The target is a head-tail adaptor protein from Cytobacillus.

Target sequence: MKKDKTGYIYTQVVLRDEEGNVITDDYGRPVMDYIPNIPFIIRSWQPYSPQMASDRYAIRVPEVNYRFFSDPDDRLDFKVRFSFRGNDYRIEYPLKYERHYEILITELKK

Starting binder sequence: SREEIMREIAEAFEEFQRKQQEIKEDMEDYFKEYGLKNASDVMAVLSRGLSGNETEEQRAERLDLQSHLEYIMGKMQENLEDFVDFAEEKLAQL

Predicted structure:
Amino acid sequence: MKKDKTGYIYTQVVLRDEEGNVITDDYGRPVMDYIPNIPFIIRSWQPYSPQMASDRYAIRVPEVNYRFFSDPDDRLDFKVRFSFRGNDYRIEYPLKYERHYEILITELKK
Amino acid sequence: SREEIMREIAEAFEEFQRKQQEIKEDMEDYFKEYGLKNASDVMAVLSRGLSGNETEEQRAERLDLQSHLEYIMGKMQENLEDFVDFAEEKLAQL
């Protein structure tokens, strides 16, 4: 059984009607949506905690509850939102090493 | 058929070995880039935090190495799990 490892970075997209026309607001400005769009690979997803981050890296990330590793990817940066396995997350602290990233995140509950 | 299933498992095992070798080579390239020539050099860096005599640059180097080794071990573990899961699924078809 293969585990799904794909995350999707949220990006803004222009909303369009069924005919493909740009939907505009009352001022004629395009209405934007913010959707999980750009795929990337998530590795070694694990629970994490603010205390683990403090103990290991001496950083304060009070909302962190997971950590994963990735290849270097400029799109994975502070406060970027992504979707993974049906849940939404936000990057709280990207530890950017030359040959990999270690990324501390929080789940966005609704 | 039994023969097809065993062949598929054998092919998956070869792919698993190829991927493990790639991960090992990537790790060795990382060690070369950072001047770590053998296991003793790696252990010396990892052990440095026990003495309390690290500079901030030395601490950053140790944490980088520690993080990268976790990343590498995680990739190897994922590759192994993928092969084992595939093999178990195929064997259940017998």

Every structure and binding outcome described here was predicted by computation, and none was measured.

Trial 1 made the swap E70D in the binder's third helix and was predicted to weaken binding. E70 had formed salt bridges with target R56 and R67 while resting against F69. Aspartate kept the R56 bridge and the F69 contact but lost R67. It carries the same charge on a shorter side chain, so reach probably mattered, and moving away from the target's negative E102 did not compensate. The starting design remained the baseline.

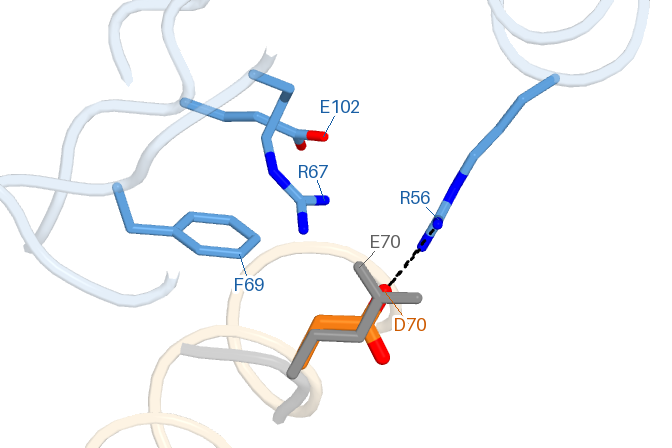
E70D, with the old side chain in gray, the new one in orange and target R56, R67, F69 and E102 in blue. Dashes in these pictures mark polar contacts in a single prediction; the discussion ignores those that don't recur across predictions.

Trial 2 paired E70D with D85M, farther along the same helix, and this design too was predicted to bind more weakly. Methionine settled against target M1, which D85 had only grazed, but D70 again fell short of R67. The added hydrophobic contact was evidently not enough to rescue the design.

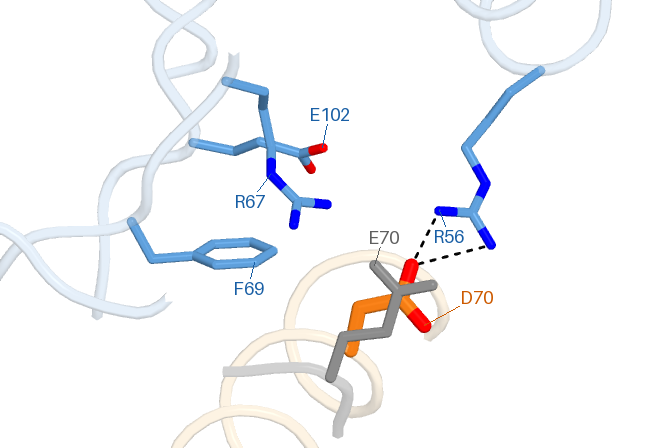
E70D beside target R56, R67, F69 and E102.

In trial 3, Y34K and E78W were predicted to be severely damaging. The complex could not be modelled reliably, so only the old contacts offered clues. Y34, in the binder's first helix, had merely brushed target E98. E78, in the third, had bridged to target K5, lain against R43 and hydrogen-bonded to both the side chain and backbone of S44. Tryptophan cannot reproduce that acidic network, making it the likelier culprit.

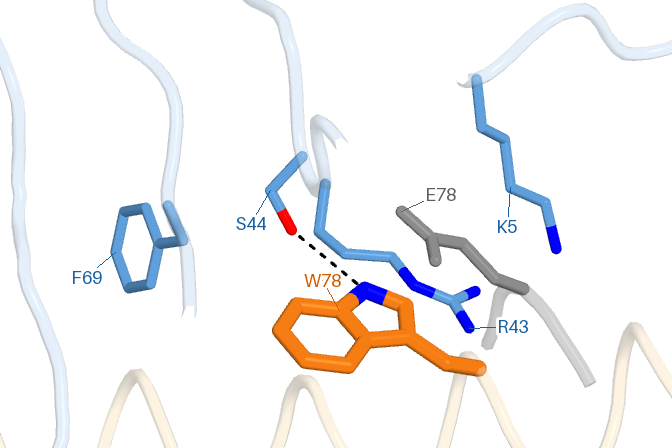
E78W with target K5, R43, S44 and F69.

Trial 4 combined R59L, E78V, D85G and F86W, and was predicted to bind far more weakly, with no dependable placement on the target. Leucine could not supply the hydrogen bond from R59 to the backbone of target R56, nor valine the polar bonds of E78. D85 and F86 had contributed little direct contact, although glycine can destabilize a helix.

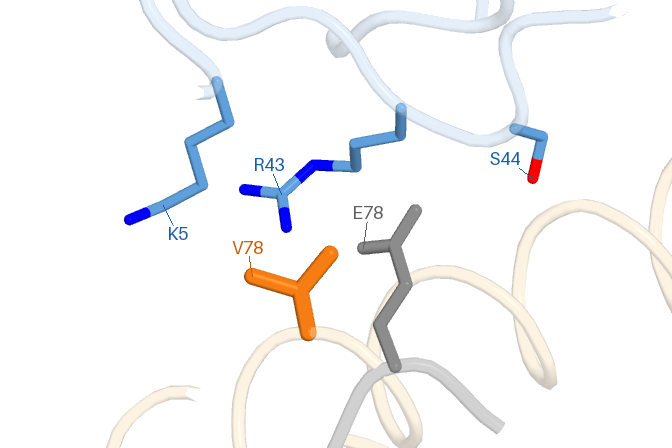
E78V with target K5, R43 and S44.

Q66M and E78M, in trial 5, were predicted to weaken binding sharply, and the binder's position was again uncertain. Q66 had only skimmed target R56. Methionine is long and flexible like glutamate but has no charge, which suggested that filling the space at 78 was no substitute for a carboxylate.

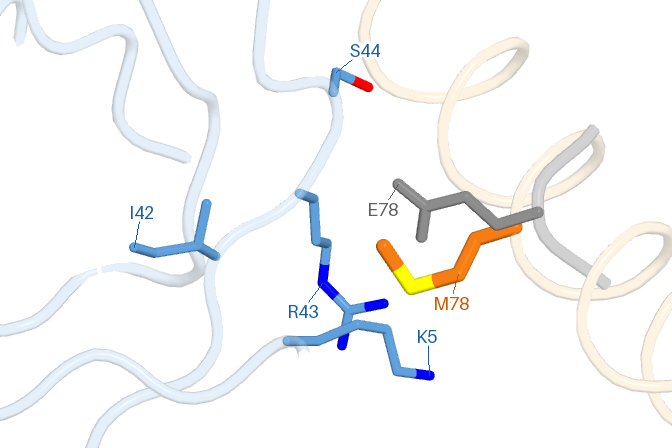
E78M with target K5, I42, R43 and S44.

Trial 6 introduced E33K and Y71S and was predicted to be highly damaging. Binder E33 had formed a salt bridge with target R99, while Y71 had lain against target F69 and H100 and hydrogen-bonded to the target's D71. The binder moved to a different pose, in which neither new residue kept a lasting contact. Reversing a charge beside an arginine and removing a ring from between aromatic neighbors could each have contributed.

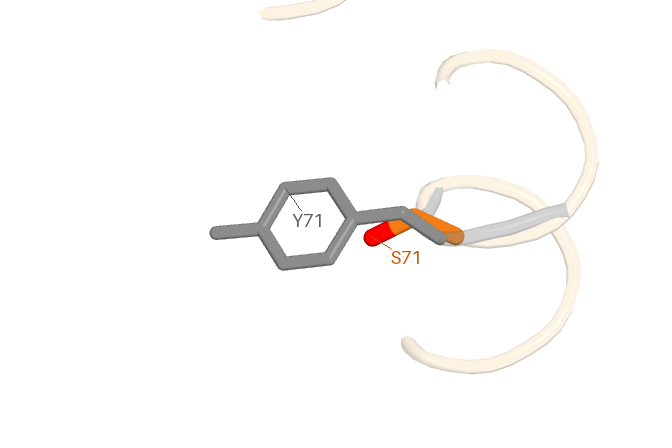
Y71S, with the old binder laid onto the new pose and no target residue near enough to draw.

For trial 7, Y30D with E78T, predicted binding was much weaker. Aspartate preserved the contact Y30 had made with target R99 and added a salt bridge. Threonine, however, only grazed target R43, giving up the bonds to K5 and S44. Binder Y71 and D85 picked up contacts with target S70 and K2, but these gains apparently could not replace what the longer, charged E78 had provided.

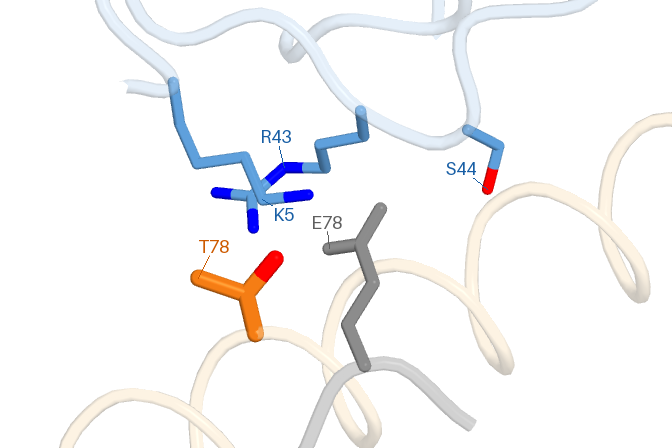
E78T beside target K5, R43 and S44.

Trial 8 brought together D26E, S67A, E70Q and Y71M and was predicted to weaken binding greatly. No trustworthy complex emerged. Binder S67 had sat against target Y97 and hydrogen-bonded to H100 and E102, which requires a hydroxyl that alanine lacks. The other swaps removed the charge at 70 and the ring at 71, and lengthened D26, which had lightly touched target R99. Their effects could not be separated.

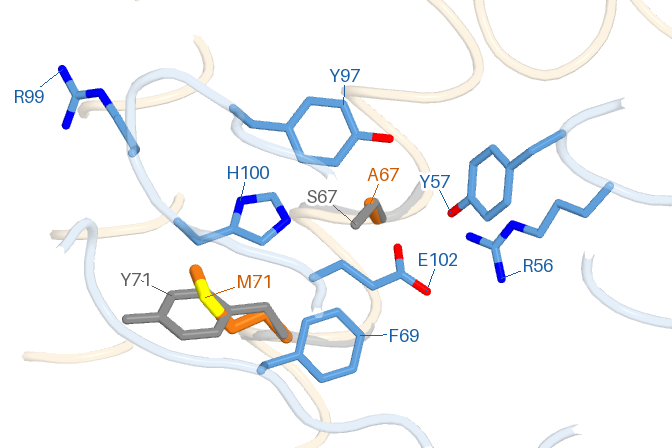
Y71M and S67A, laid onto the earlier design's pose, with target R56, Y57, F69, Y97, R99, H100 and E102.

The swaps of trial 9, Y34E, L63I, E78T and D85A, were predicted to be very damaging and left the binding mode unresolved. Threonine again replaced the acid at 78. In addition, Y34E placed a negative charge near target E98, and isoleucine changed the branching of L63, which had rested on target Y57. D85 had had little contact to lose.

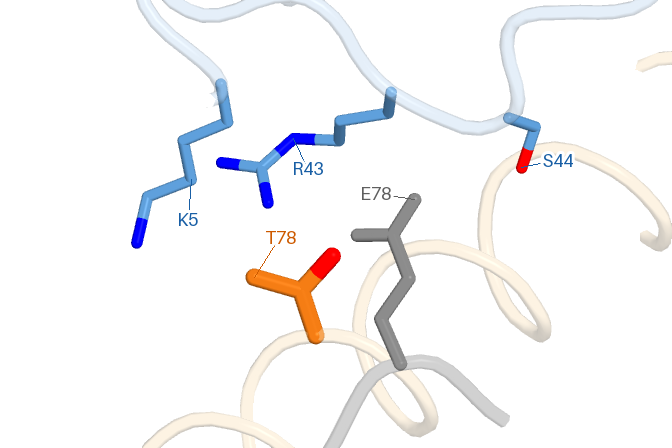
E78T with target K5, R43 and S44.

With Y34M, L63P, K75L and E78Y, the trial 10 design was predicted to bind far more weakly. Its placement was too uncertain to read new contacts. K75 had lain against target R43, next to the E78 network that tyrosine now replaced. Proline at 63 was another plausible cause, since it lacks the backbone hydrogen that holds a helix together.

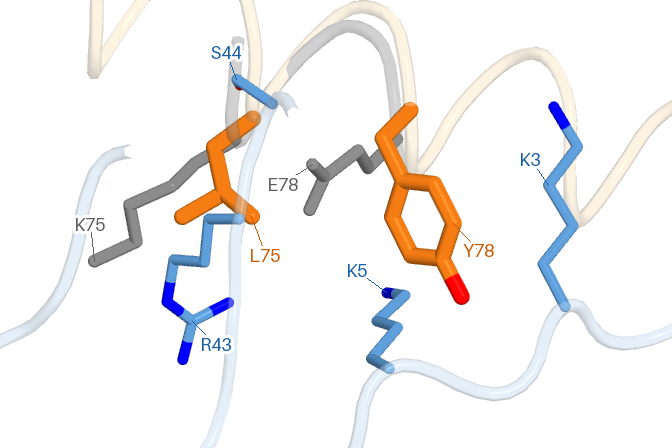
E78Y and K75L, laid onto the earlier design's pose, with target K3, K5, R43 and S44.

Trial 11 tested K75M and D82V, which were predicted to weaken binding. Methionine made only glancing contact with target R43 and S44, where lysine had packed against R43. Valine gave up the salt bridge from D82 to target K5 and found no other partner. Both changes loosened the same stretch of the third helix.

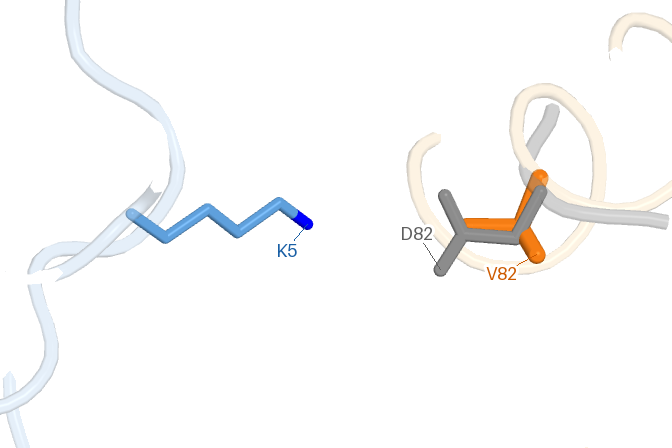
D82V with target K5.

In trial 12, L63M and E89Q were predicted to be damaging. Methionine only brushed target Y57 and Y97, whereas leucine had sat firmly on Y57. Glutamine lost the faint contact between E89 and target M1. The poorer fit at 63 seemed the likelier explanation, although E89Q also removed a negative charge.

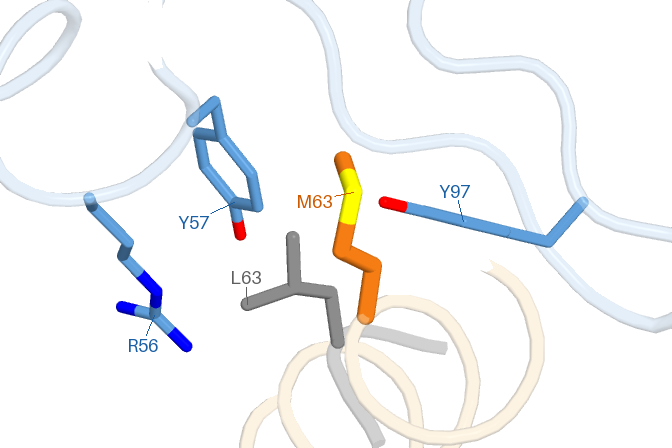
L63M among target R56, Y57 and Y97.

Trial 13 made the swaps Y71R and F86H and was predicted to bind much more weakly, with no reliable arrangement of the two proteins. F86 had made no consistent contact, so suspicion fell on position 71. Arginine there replaced the ring against target F69 and H100 with a flexible positive group, facing a surface already rich in arginine.

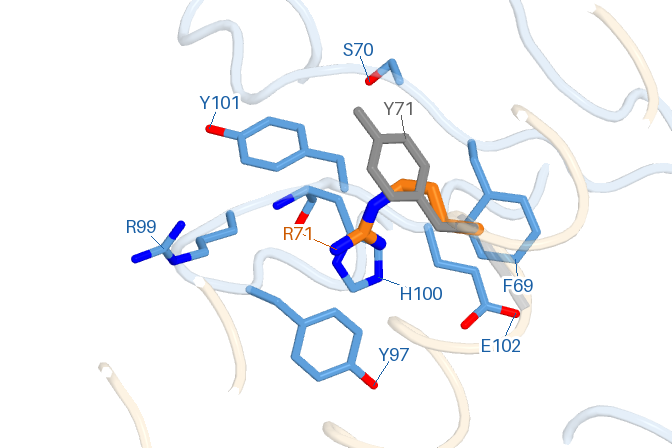
Y71R, laid onto the earlier design's pose, with target F69, S70, Y97, R99, H100, Y101 and E102.

Trial 14 made the single swap K19E in the first helix and was predicted to strengthen binding. Neither residue made a persistent contact with the target, so the contacts did not explain the gain. A more negative binder may have suited this basic site at long range. K19E became part of the baseline.

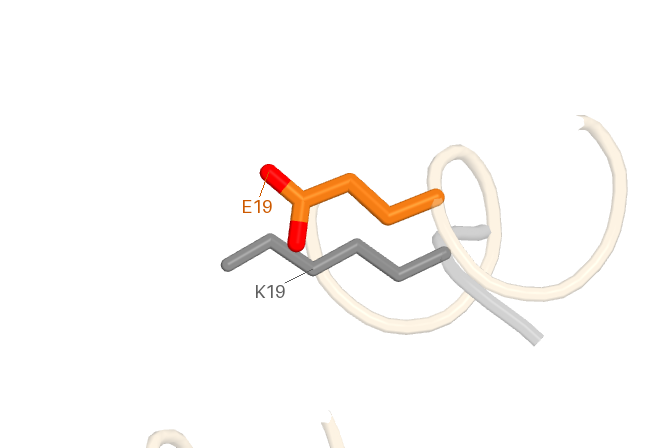
K19E, with no target residue close enough to be drawn.

Trial 15 added D26E, D64E, H68F and K75L, and the design was predicted to bind more tightly. The longer E26 formed a salt bridge with target R43, and L75 kept the packing against that arginine without bringing a positive charge of its own. E64 stayed on target Y97. F68 lay against target H100, giving up the histidine's hydrogen bond to it and its contact with R99.

The surrounding interface also adjusted. Binder L63 and Q66 gained contact with target R56, E70 gained a backbone hydrogen bond to Q46, and E33 no longer sat close to the negative E98. Meanwhile E70 left target F69, and Y71 lost its bond to target D71. No single swap could be credited, and all four entered the baseline. D26E and K75L had also appeared in trials 8 and 10, a reminder that a group's outcome says little about each member.

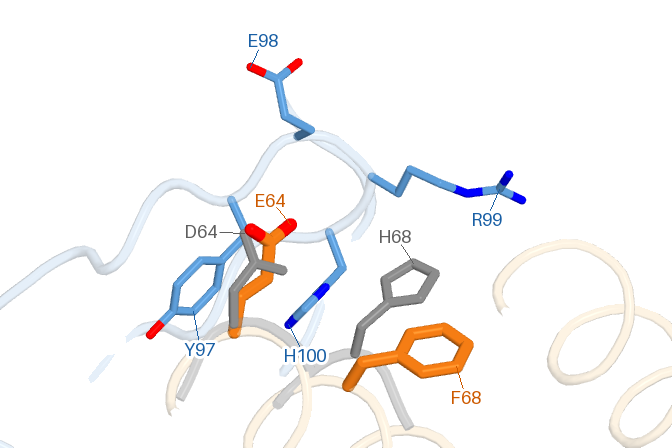
D64E and H68F with target Y97, E98, R99 and H100.

Y71F and D85E, in trial 16, were predicted to be advantageous. By then Y71 was hydrogen-bonding to target R43 and lying against R43, F69 and H100. Phenylalanine lost the hydrogen bond but kept the packing and extended it to S44, suggesting that the ring mattered more than the hydroxyl. E85 preserved the salt bridge that D85 had by now formed with target K3. Both swaps joined the baseline.

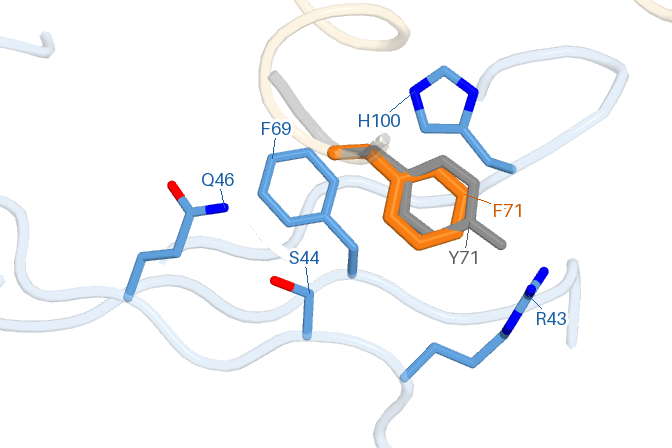
Y71F among target R43, S44, Q46, F69 and H100.

Trial 17 introduced E33Q, E64K, Q66Y and F86M, which were predicted to be tolerated, leaving binding about the same. Q33 held target R99 by a hydrogen bond instead of a salt bridge, K64 still rested on Y97, and M86 lay against M1 as F86 had come to do. Y66 added a hydrogen bond to target R56, and binder Y34 gained one to E98. Gains and losses may have cancelled, and the baseline was unchanged.

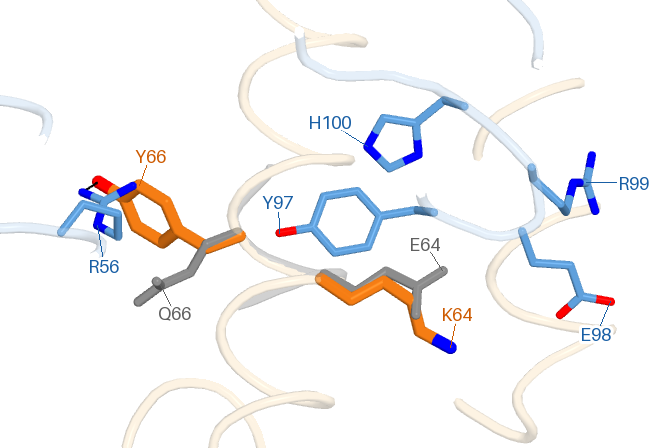
E64K and Q66Y with target R56, Y97, E98, R99 and H100.

Trial 18 combined E26Y, E33A, D82P and F86Y and was predicted to weaken binding. Y26 and A33 gave up the salt bridges to target R43 and R99, leaving only light contact. P82 lost the packing against target K3, and Y86 only grazed M1. The bridge from binder E85 to K3 also disappeared, perhaps because proline disturbed the helix. The baseline was kept.

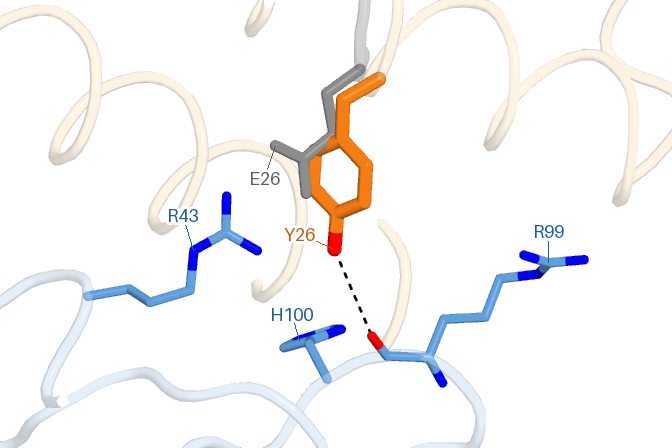
E26Y with target R43, R99 and H100.

The best design overall was that of trial 16, carrying K19E, D26E, D64E, H68F, Y71F, K75L and D85E. It was predicted to bind far more tightly than the start, with a confidently modelled interface.

Final binder sequence: SREEIMREIAEAFEEFQREQQEIKEEMEDYFKEYGLKNASDVMAVLSRGLSGNETEEQRAERLELQSFLEFIMGLMQENLEDFVEFAEEKLAQL

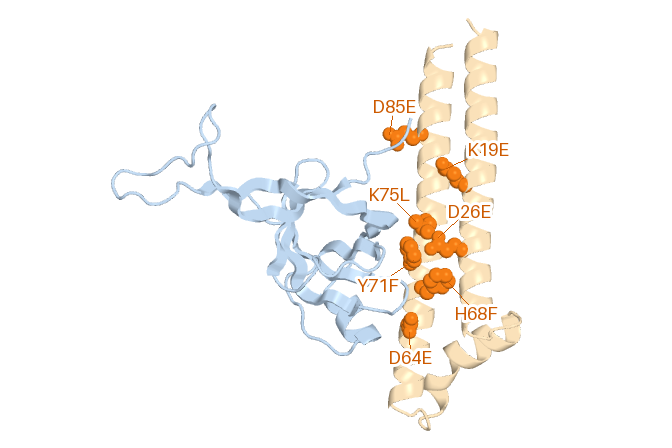
The whole final complex, with the target in pale blue, the binder in pale orange and side chains that differ from the start as orange spheres.

Taken together, the predictions favored a binder that met this target's basic residues with long acidic side chains, mostly from the third helix. Binder E70 reached target R56 and R67, where aspartate was too short to span both. E78 ended up hydrogen-bonded to target S44 and the backbone of W45, and every design that replaced it fared far worse, though always alongside other swaps. E26, E33 and E85 paired with target R43, R99 and K3, respectively.

Among those charges, the predictions favored close packing: an aromatic ring at binder position 71 against target R43, S44, F69 and H100, phenylalanine at 68 on H100, and leucines at 63 and 75 against Y57 and R43. The small, polar S67 supplied hydrogen bonds to target H100 and E102. Positions 33, 64, 66 and 86 appeared more permissive, accepting a joint change that preserved their contacts.

The predictions argued against shortening E70, replacing E78, removing the ring at 71, putting proline in the third helix, or trading away salt bridges for uncharged side chains that only graze the target.